Changes to a minibinder modelled against an actinomycete ferredoxin

The binder covered a surface of ferredoxin from Actinomycetes made largely of loops, with short stretches of helix and strand at its margins. Proline, valine and cysteine lay there among acidic side chains. All structures and outcomes described here came from computational prediction, and no binding was tested experimentally.

Target sequence: MTYVIAEPCIDVLDRACVEECPVDCIYEGGRALYIHPDECVDCGACEPVCPVEAIFYEDDLPERWSVFTDDNARFFAEPLPGAAAPLGSPGGAAKVGRLAVDTPLVAGHPRPTTLTGEGT

Starting binder sequence: RIPREIIERYRDYEDFMEFIVEEIRYIRRVGRGDNGELRKFKREYREEFREFREIYREFRRELRRLR

Folding the sequences together gives this model.
């Protein structure tokens, strides 16, 4: 089992969960954070600190966000845009830093309107 | 107030988390990037993790009751 970061994290990236993870398995893409399913130890420390309540134990993930279980895993198991090989399991997010890329699902997610956005 | 019993159990949770951090650092050095040993560790402590998730959940419930 693992914890999963779902849709509410997209374009928020609060990062409080990164500070709480004892195994440093929460990685930063471009628009979202991603939990490594094989590095996660199911401790649950990341869930209550998220201000937008984006983090769920896999079995508790709302059905409307069920795609994020595989999407968090895909971030590591499949080559990301611009990469020749999958990220794999680096053994800690601090080793790689911000990757500034996302899975196709997250990258395709509609961007909310902002005060500095399309309203000009 | 959070009941004393729940605070004491939460302190046990914190001690376990400190153990987890140190043990994971060791496991990662030995495994040299292979998650095989980490998967064994996760399986070995599965019941402890379940128990401590329950303690943490109870602590959070009591925190909400004070509101």
């Amino acid at each position: 089992m693992t914890y999963v970061i779902a849709e509410p994290c997209i374009d928020v990236l609060d990062r409080a969960c990164v500070e709480e993870c004892p195994v440093d398995c929460i990685y930063e893409g471009g628009r979202a954070l991603y939990i490594h399913p094989d590095e996660c130890v199911d401790c649950g420390a990341c869930e209550p600190v998220c201000p937008v309540e984006a983090i769920f134990y896999e079995d508790d993930l709302p059905e409307r966000w069920s795609v994020f279980t595989d999407d968090n895993a895909r971030f590591f198991a499949e080559p990301l845009p611009g990469a020749a090989a999958p990220l794999g399991s680096p053994g800690g997010a601090a080793k790689v830093g911000r990757l500034a890329v996302d899975t196709p699902l997250v990258a395709g997610h509609p961007r909310p309107t902002t005060l500095t956005g399309e309203g000009t | 107030r959070i009941p004393r019993e729940i605070i004491e159990r939460y302190r046990d949770y914190e001690d376990f988390m400190e153990f987890i951090v140190e043990e994971i650092r060791y496991i990662r050095r030995v495994g040299r990037g292979d998650n095989g040993e980490l998967r064994k560790f996760k399986r070995e402590y599965r019941e402890e993790f379940r128990e401590f998730r329950e303690i943490y959940r109870e602590f959070r419930r009591e925190l909400r009751r004070l509101r």

The 67-residue binder presented two helices to this surface. The first lay over target P22 and V23, and the second ran past target V41, D42 and C43 toward P48. Each mutant was built on the running best, initially the starting design, and compared with it.

The first mutant carried I20M, in the binder's first helix, where the isoleucine had no steady contact with the target. It ranked lower, and the complex could not be placed with confidence. The contacts did not explain this, although a flexible methionine may have supported the binder's own fold less well than a branched isoleucine.

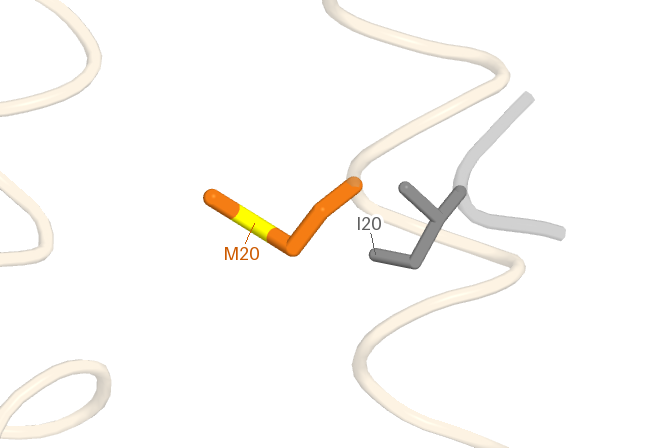
Close-up of binder I20M, with the old side chain gray and the new one orange; target residues are blue in close-ups, but none is near enough to appear here. In every panel, a dashed line is a polar contact in that particular model; a bond that most other predictions lack is treated as absent in the text.

E23Q/F49N combined a change in each helix. Binder E23 had no lasting target contact, whereas F49 rested against target V41 and C43. Predicted affinity was lower, and no reliable binding arrangement emerged. The pair removed both a negative charge and an aromatic contact, and this mutant alone could not separate their effects.

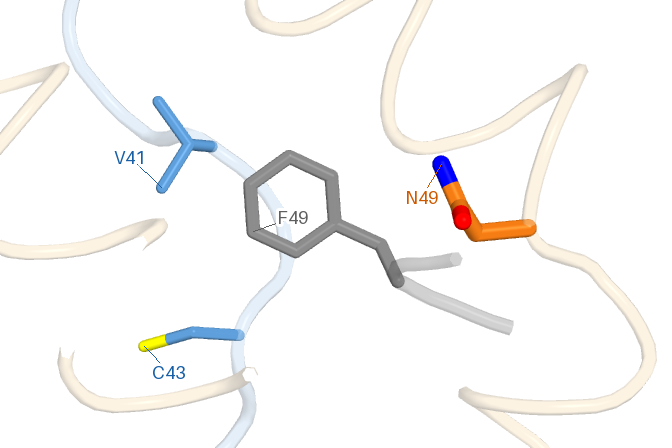
Binder F49N beside target V41 and C43, with the mutant laid onto the earlier design's pose.

F49N was then tested alone, replacing the ring on target V41 and C43 with a small polar amide. The ranking was about the same, and the change was not kept. The asparagine only grazed target V41 and D42, and binder R53 lost its hydrogen bond to the backbone of target D42. The ring thus seemed dispensable here, suggesting that the preceding result arose from E23Q or from the combination.

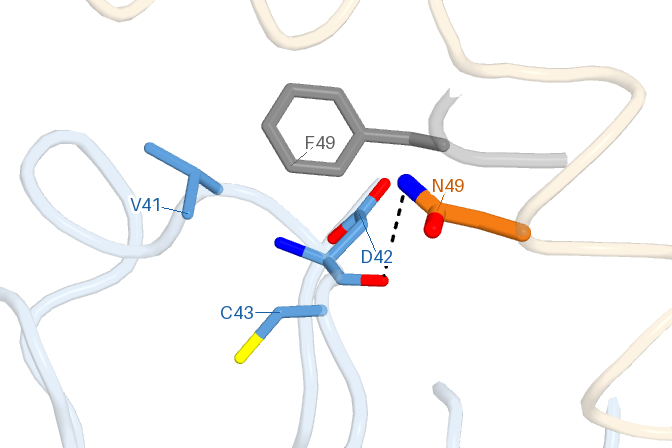
Binder F49N with target V41, D42 and C43.

I20M/R32G paired the methionine with a glycine in the loop between the binder's helices. Neither original residue touched the target consistently. The pair was predicted to weaken binding and left the placement uncertain. Glycine might have loosened the loop, but I20M had already ranked lower alone, so no separate cost could be assigned to R32G.

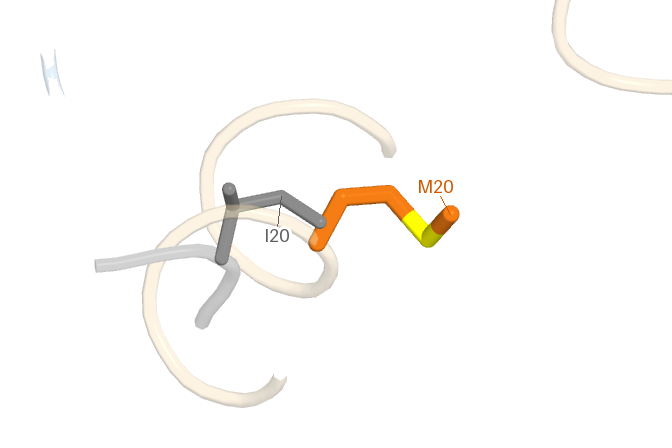
Binder I20M, with no target residue close enough to be drawn.

R1H/R64K altered the binder's N-terminus and the far end of its second helix, where neither arginine had a steady target contact. Predicted affinity was essentially unchanged, and the starting design remained the running best. The modelled pose was uncertain, but the result was consistent with both positions lying outside the interface.

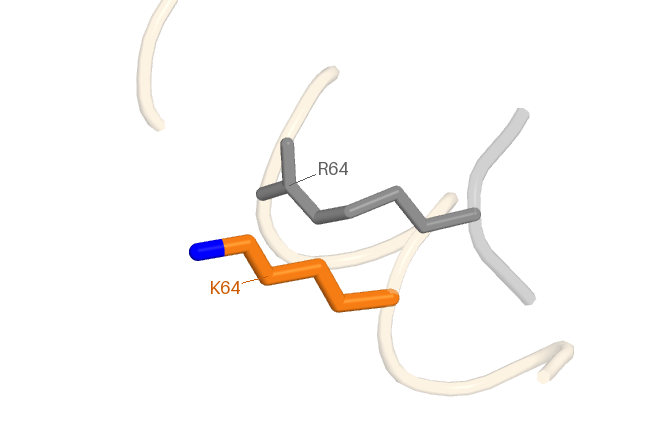
Binder R64K, with no target residue within drawing range.

R28K changed a first-helix arginine that lay against target V23 and G91, hydrogen-bonded to their backbones and formed a salt bridge with target E39. This mutant ranked lower and gave no dependable pose. Lysine kept the charge, so the loss probably reflected arginine's longer reach and its flat guanidinium group, which can donate hydrogen bonds in several directions.

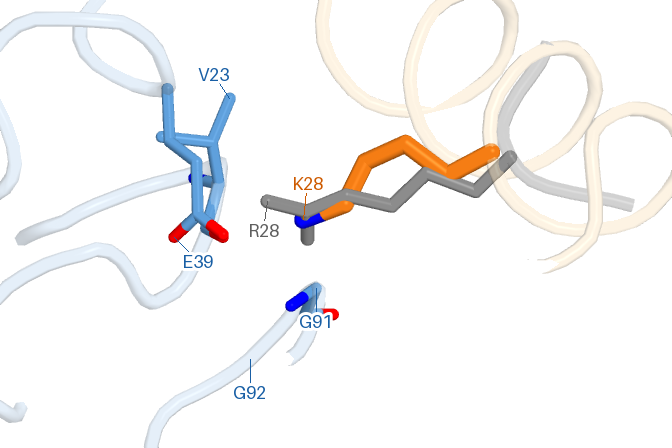
Binder R28K near target V23, E39, G91 and G92, with the mutant superimposed on the earlier design's pose.

R28F/R53S replaced the same arginine along with binder R53, which touched target D42 and Y57 and hydrogen-bonded to the D42 backbone. The changes were expected to reduce affinity, and the binder's position was again unresolved. A phenylalanine side chain cannot donate hydrogen bonds and serine has little reach, so either change could have contributed.

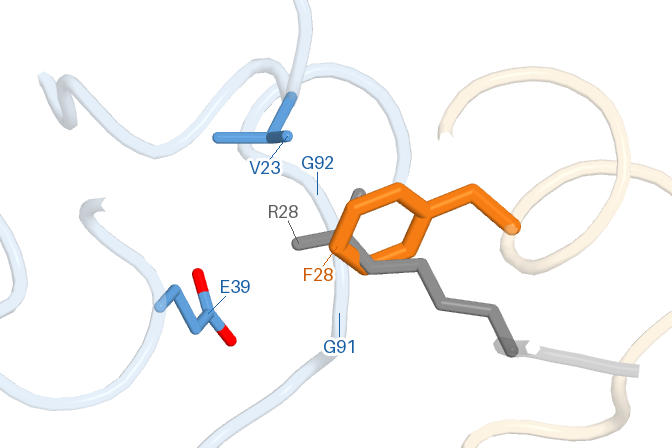
Binder R28F with target V23, E39, G91 and G92.

K42E/R60A affected the second helix. Binder K42 had packed against target V41 and D42, formed a salt bridge with D42 and hydrogen-bonded to the backbones of target M1 and C40, while binder R60 lay on target P48. Predicted affinity fell, with no trustworthy pose. A glutamate beside target D42 would plausibly be repelled, although the shortening of residue 60 may also have mattered.

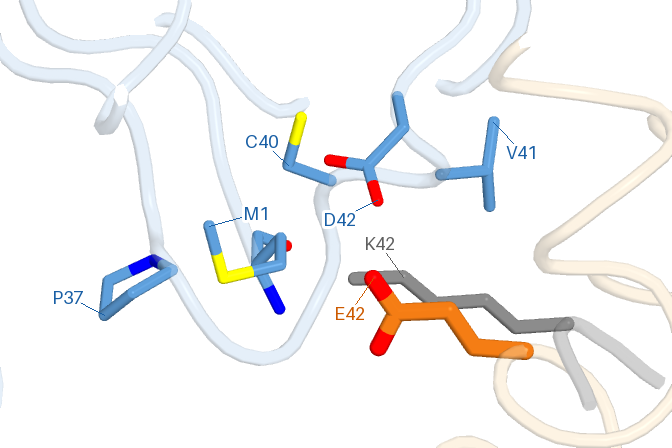
Binder K42E with target M1, P37, C40, V41 and D42.

N35M/K42M put methionines at two second-helix positions, replacing the asparagine hydrogen-bonded to target S89 and the lysine paired with target D42. The mutant was predicted to strengthen binding and became the running best. Binder M42 settled on target V41 and C43, while M35 only brushed target E39 and V41.

Contacts shifted elsewhere too. Binder R25 now lay on target P22 and hydrogen-bonded to the E19 backbone, and binder R57 reached target D60. Binder I24 left target V23, binder L38 left target E39, and binder R53 lost its backbone hydrogen bond to target D42. A nonpolar side chain probably suited the valine and cysteine facing position 42, since burying it avoids stripping water from a charge, but neither methionine was tested alone.

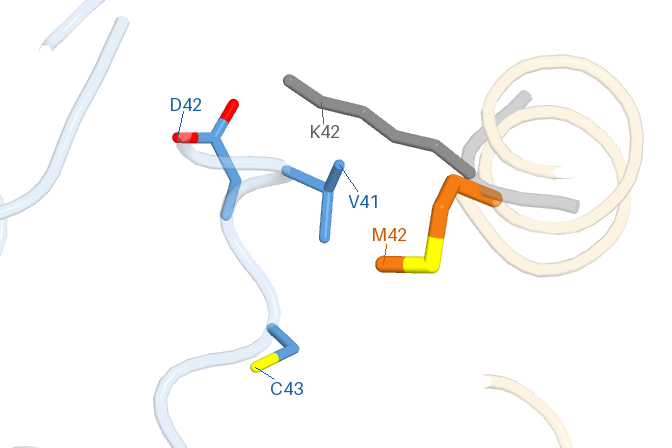
Binder K42M with target V41, D42 and C43, the old binder laid onto the new pose.

R57K/R60K exchanged two arginines late in the second helix. In the running best, binder R57 packed and formed a salt bridge with target D60, and binder R60 formed one with target E53. The mutant ranked higher, and both changes were carried forward. Binder K57 preserved the interactions with target D60, whereas K60 had no steady contact. Lysine evidently could serve at this acidic edge, but the contacts did not account for the gain.

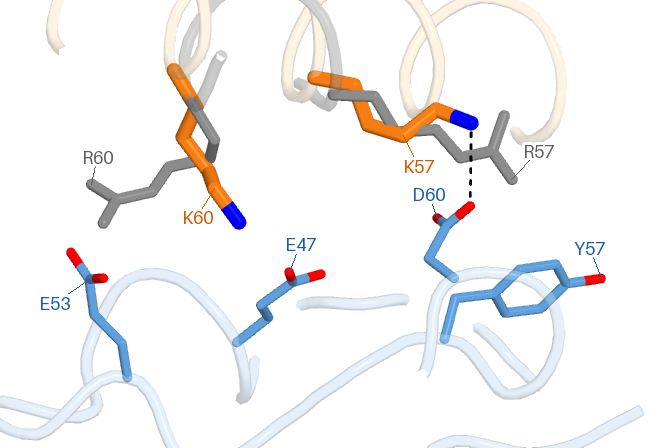
Binder R57K and R60K with target E47, E53, Y57 and D60.

Y13E/R25A changed two first-helix residues. Binder Y13 lightly touched target G44 and P48, and binder R25 covered target P22 while hydrogen-bonding to the E19 backbone. Predicted affinity was far lower, and no convincing pose remained. Alanine could not reproduce the arginine's contacts, and the pair made the binder more negative against an acidic surface. Either effect could have been responsible.

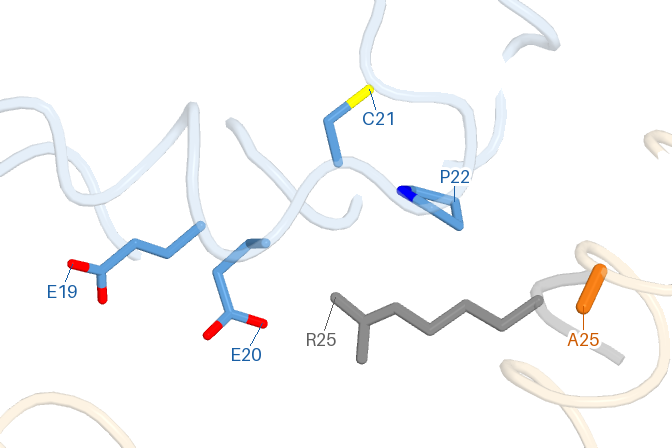
Binder R25A with target E19, E20, C21 and P22.

R28K was revisited in the running best, where the arginine still lay on target V23 and hydrogen-bonded to the backbones of V23 and G91. The change was again expected to reduce affinity. Lysine stayed against target V23 but made neither hydrogen bond, and binder V21 lost contact with target P22. This supported the inference that position 28 needed arginine's hydrogen-bonding geometry as well as any benefit from its charge.

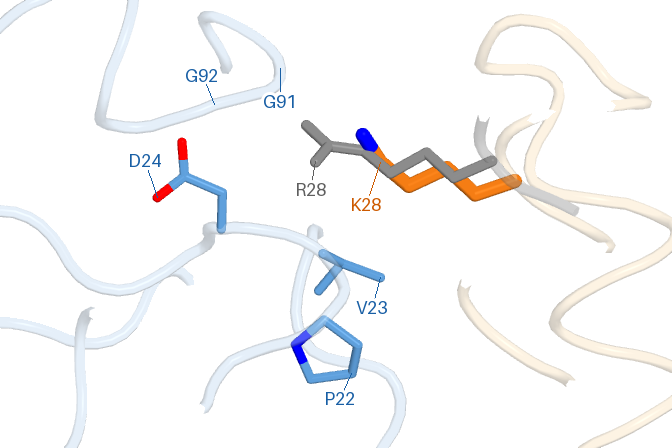
Binder R28K with target P22, V23, D24, G91 and G92.

I24A/K57Q shortened a first-helix residue resting on target P22 and neutralized the lysine paired with target D60. This mutant ranked lower. Binder A24 scarcely reached target P22, and Q57 hydrogen-bonded to target E47 instead of pairing with D60. Binder L38 and F49 picked up target V23 and D42, respectively, but binder M17, R28 and M42 lost their packing on target A45, V23 and C43. Reduced nonpolar coverage and the missing salt bridge were both plausible causes.

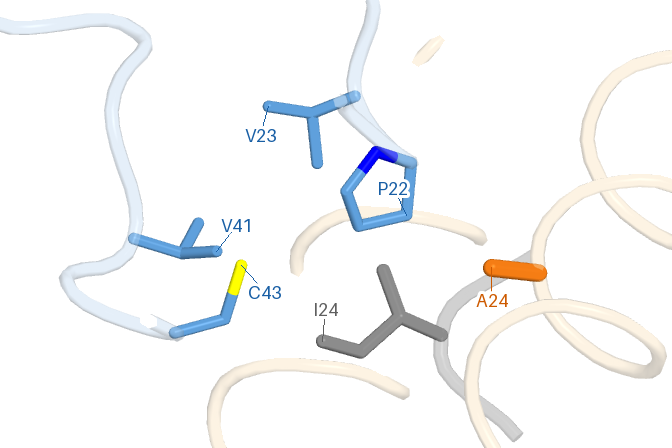
Binder I24A with target P22, V23, V41 and C43.

M17F introduced a ring in the first helix, where methionine lay over target G44 and A45. It was predicted to weaken binding. Phenylalanine kept those contacts and also reached target C43, so broader contact did not bring a better ranking. The rigid ring may have fitted these small residues less comfortably than a flexible chain.

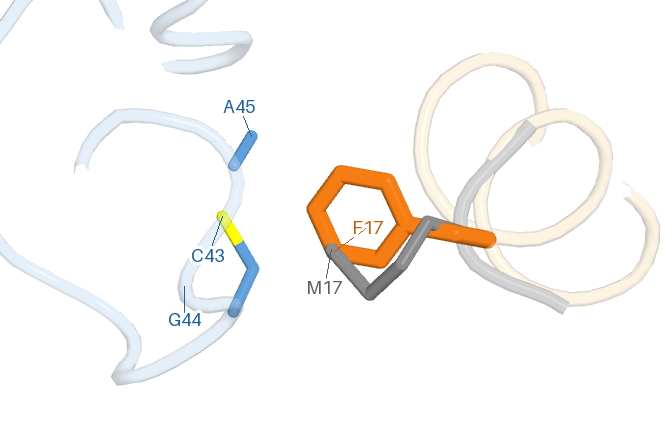
Binder M17F with target C43, G44 and A45.

I55V removed a methyl group from a second-helix residue with no steady target contact. The change was expected to enhance affinity and was retained. Valine likewise stayed clear of the target, so the interface offered no explanation, and any effect through the binder's internal packing remained conjecture.

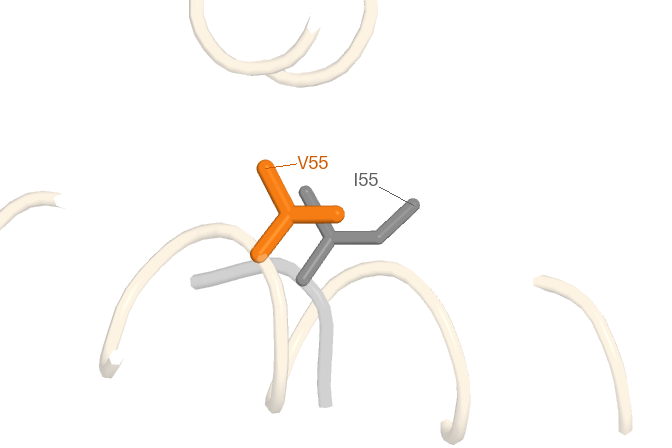
Binder I55V, with no target residue near enough to show.

I24L moved the branch point of a first-helix side chain that now touched target P22 and C43. Predicted affinity was higher, and the mutant became the running best. Leucine kept these contacts and added target V41, while binder M35 came to rest on target E39 and binder L38 on target V23. Its shape probably filled the nonpolar patch more completely, in keeping with the lower ranking of the mutant that contained I24A.

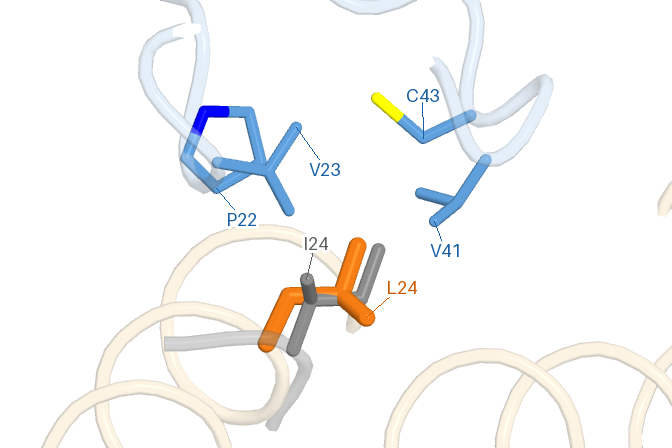
Binder I24L with target P22, V23, V41 and C43.

The best design overall carried I24L/N35M/K42M/I55V/R57K/R60K. It ranked far higher than the start, and its interface was predicted with confidence. In this model, binder K60 did form a salt bridge with target E53, and binder R53 joined K57 in pairing with target D60.

Final binder sequence: RIPREIIERYRDYEDFMEFIVEELRYIRRVGRGDMGELRKFMREYREEFREFREVYKEFKRELRRLR

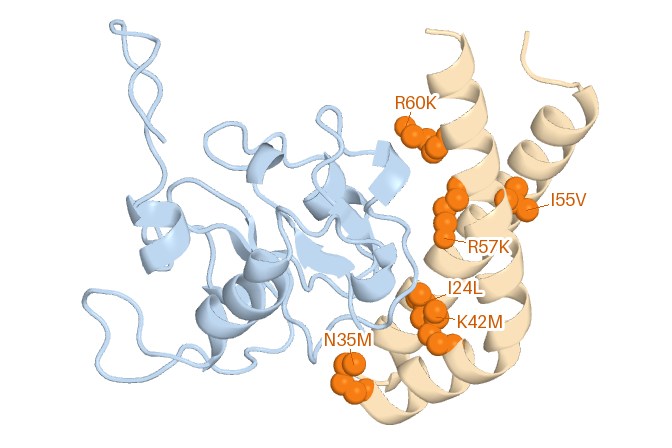
The whole final complex, with the target pale blue, the binder pale orange and side chains that differ from the start shown as orange spheres.

Overall, the predictions favored nonpolar coverage of target P22, V23, V41 and C43, supplied chiefly by binder V21, L24, L38 and M42. Leucine was preferred to isoleucine at position 24, and methionine to phenylalanine at position 17, over target G44 and A45. Around this core, they favored arginine at binder position 28 for hydrogen bonding to the target backbone, including at G91. Evidence from paired changes also supported methionines at binder positions 35 and 42, arginine at 25 near the backbone of target E19 and E20, and a positive side chain at 57 facing target D60. Away from the interface, isoleucine at binder position 20 and valine at 55 were preferred. The predictions argued against lysine at 28, phenylalanine at 17 and methionine at 20 and, less directly, against alanine at 24 or 25 and new glutamates facing this acidic surface.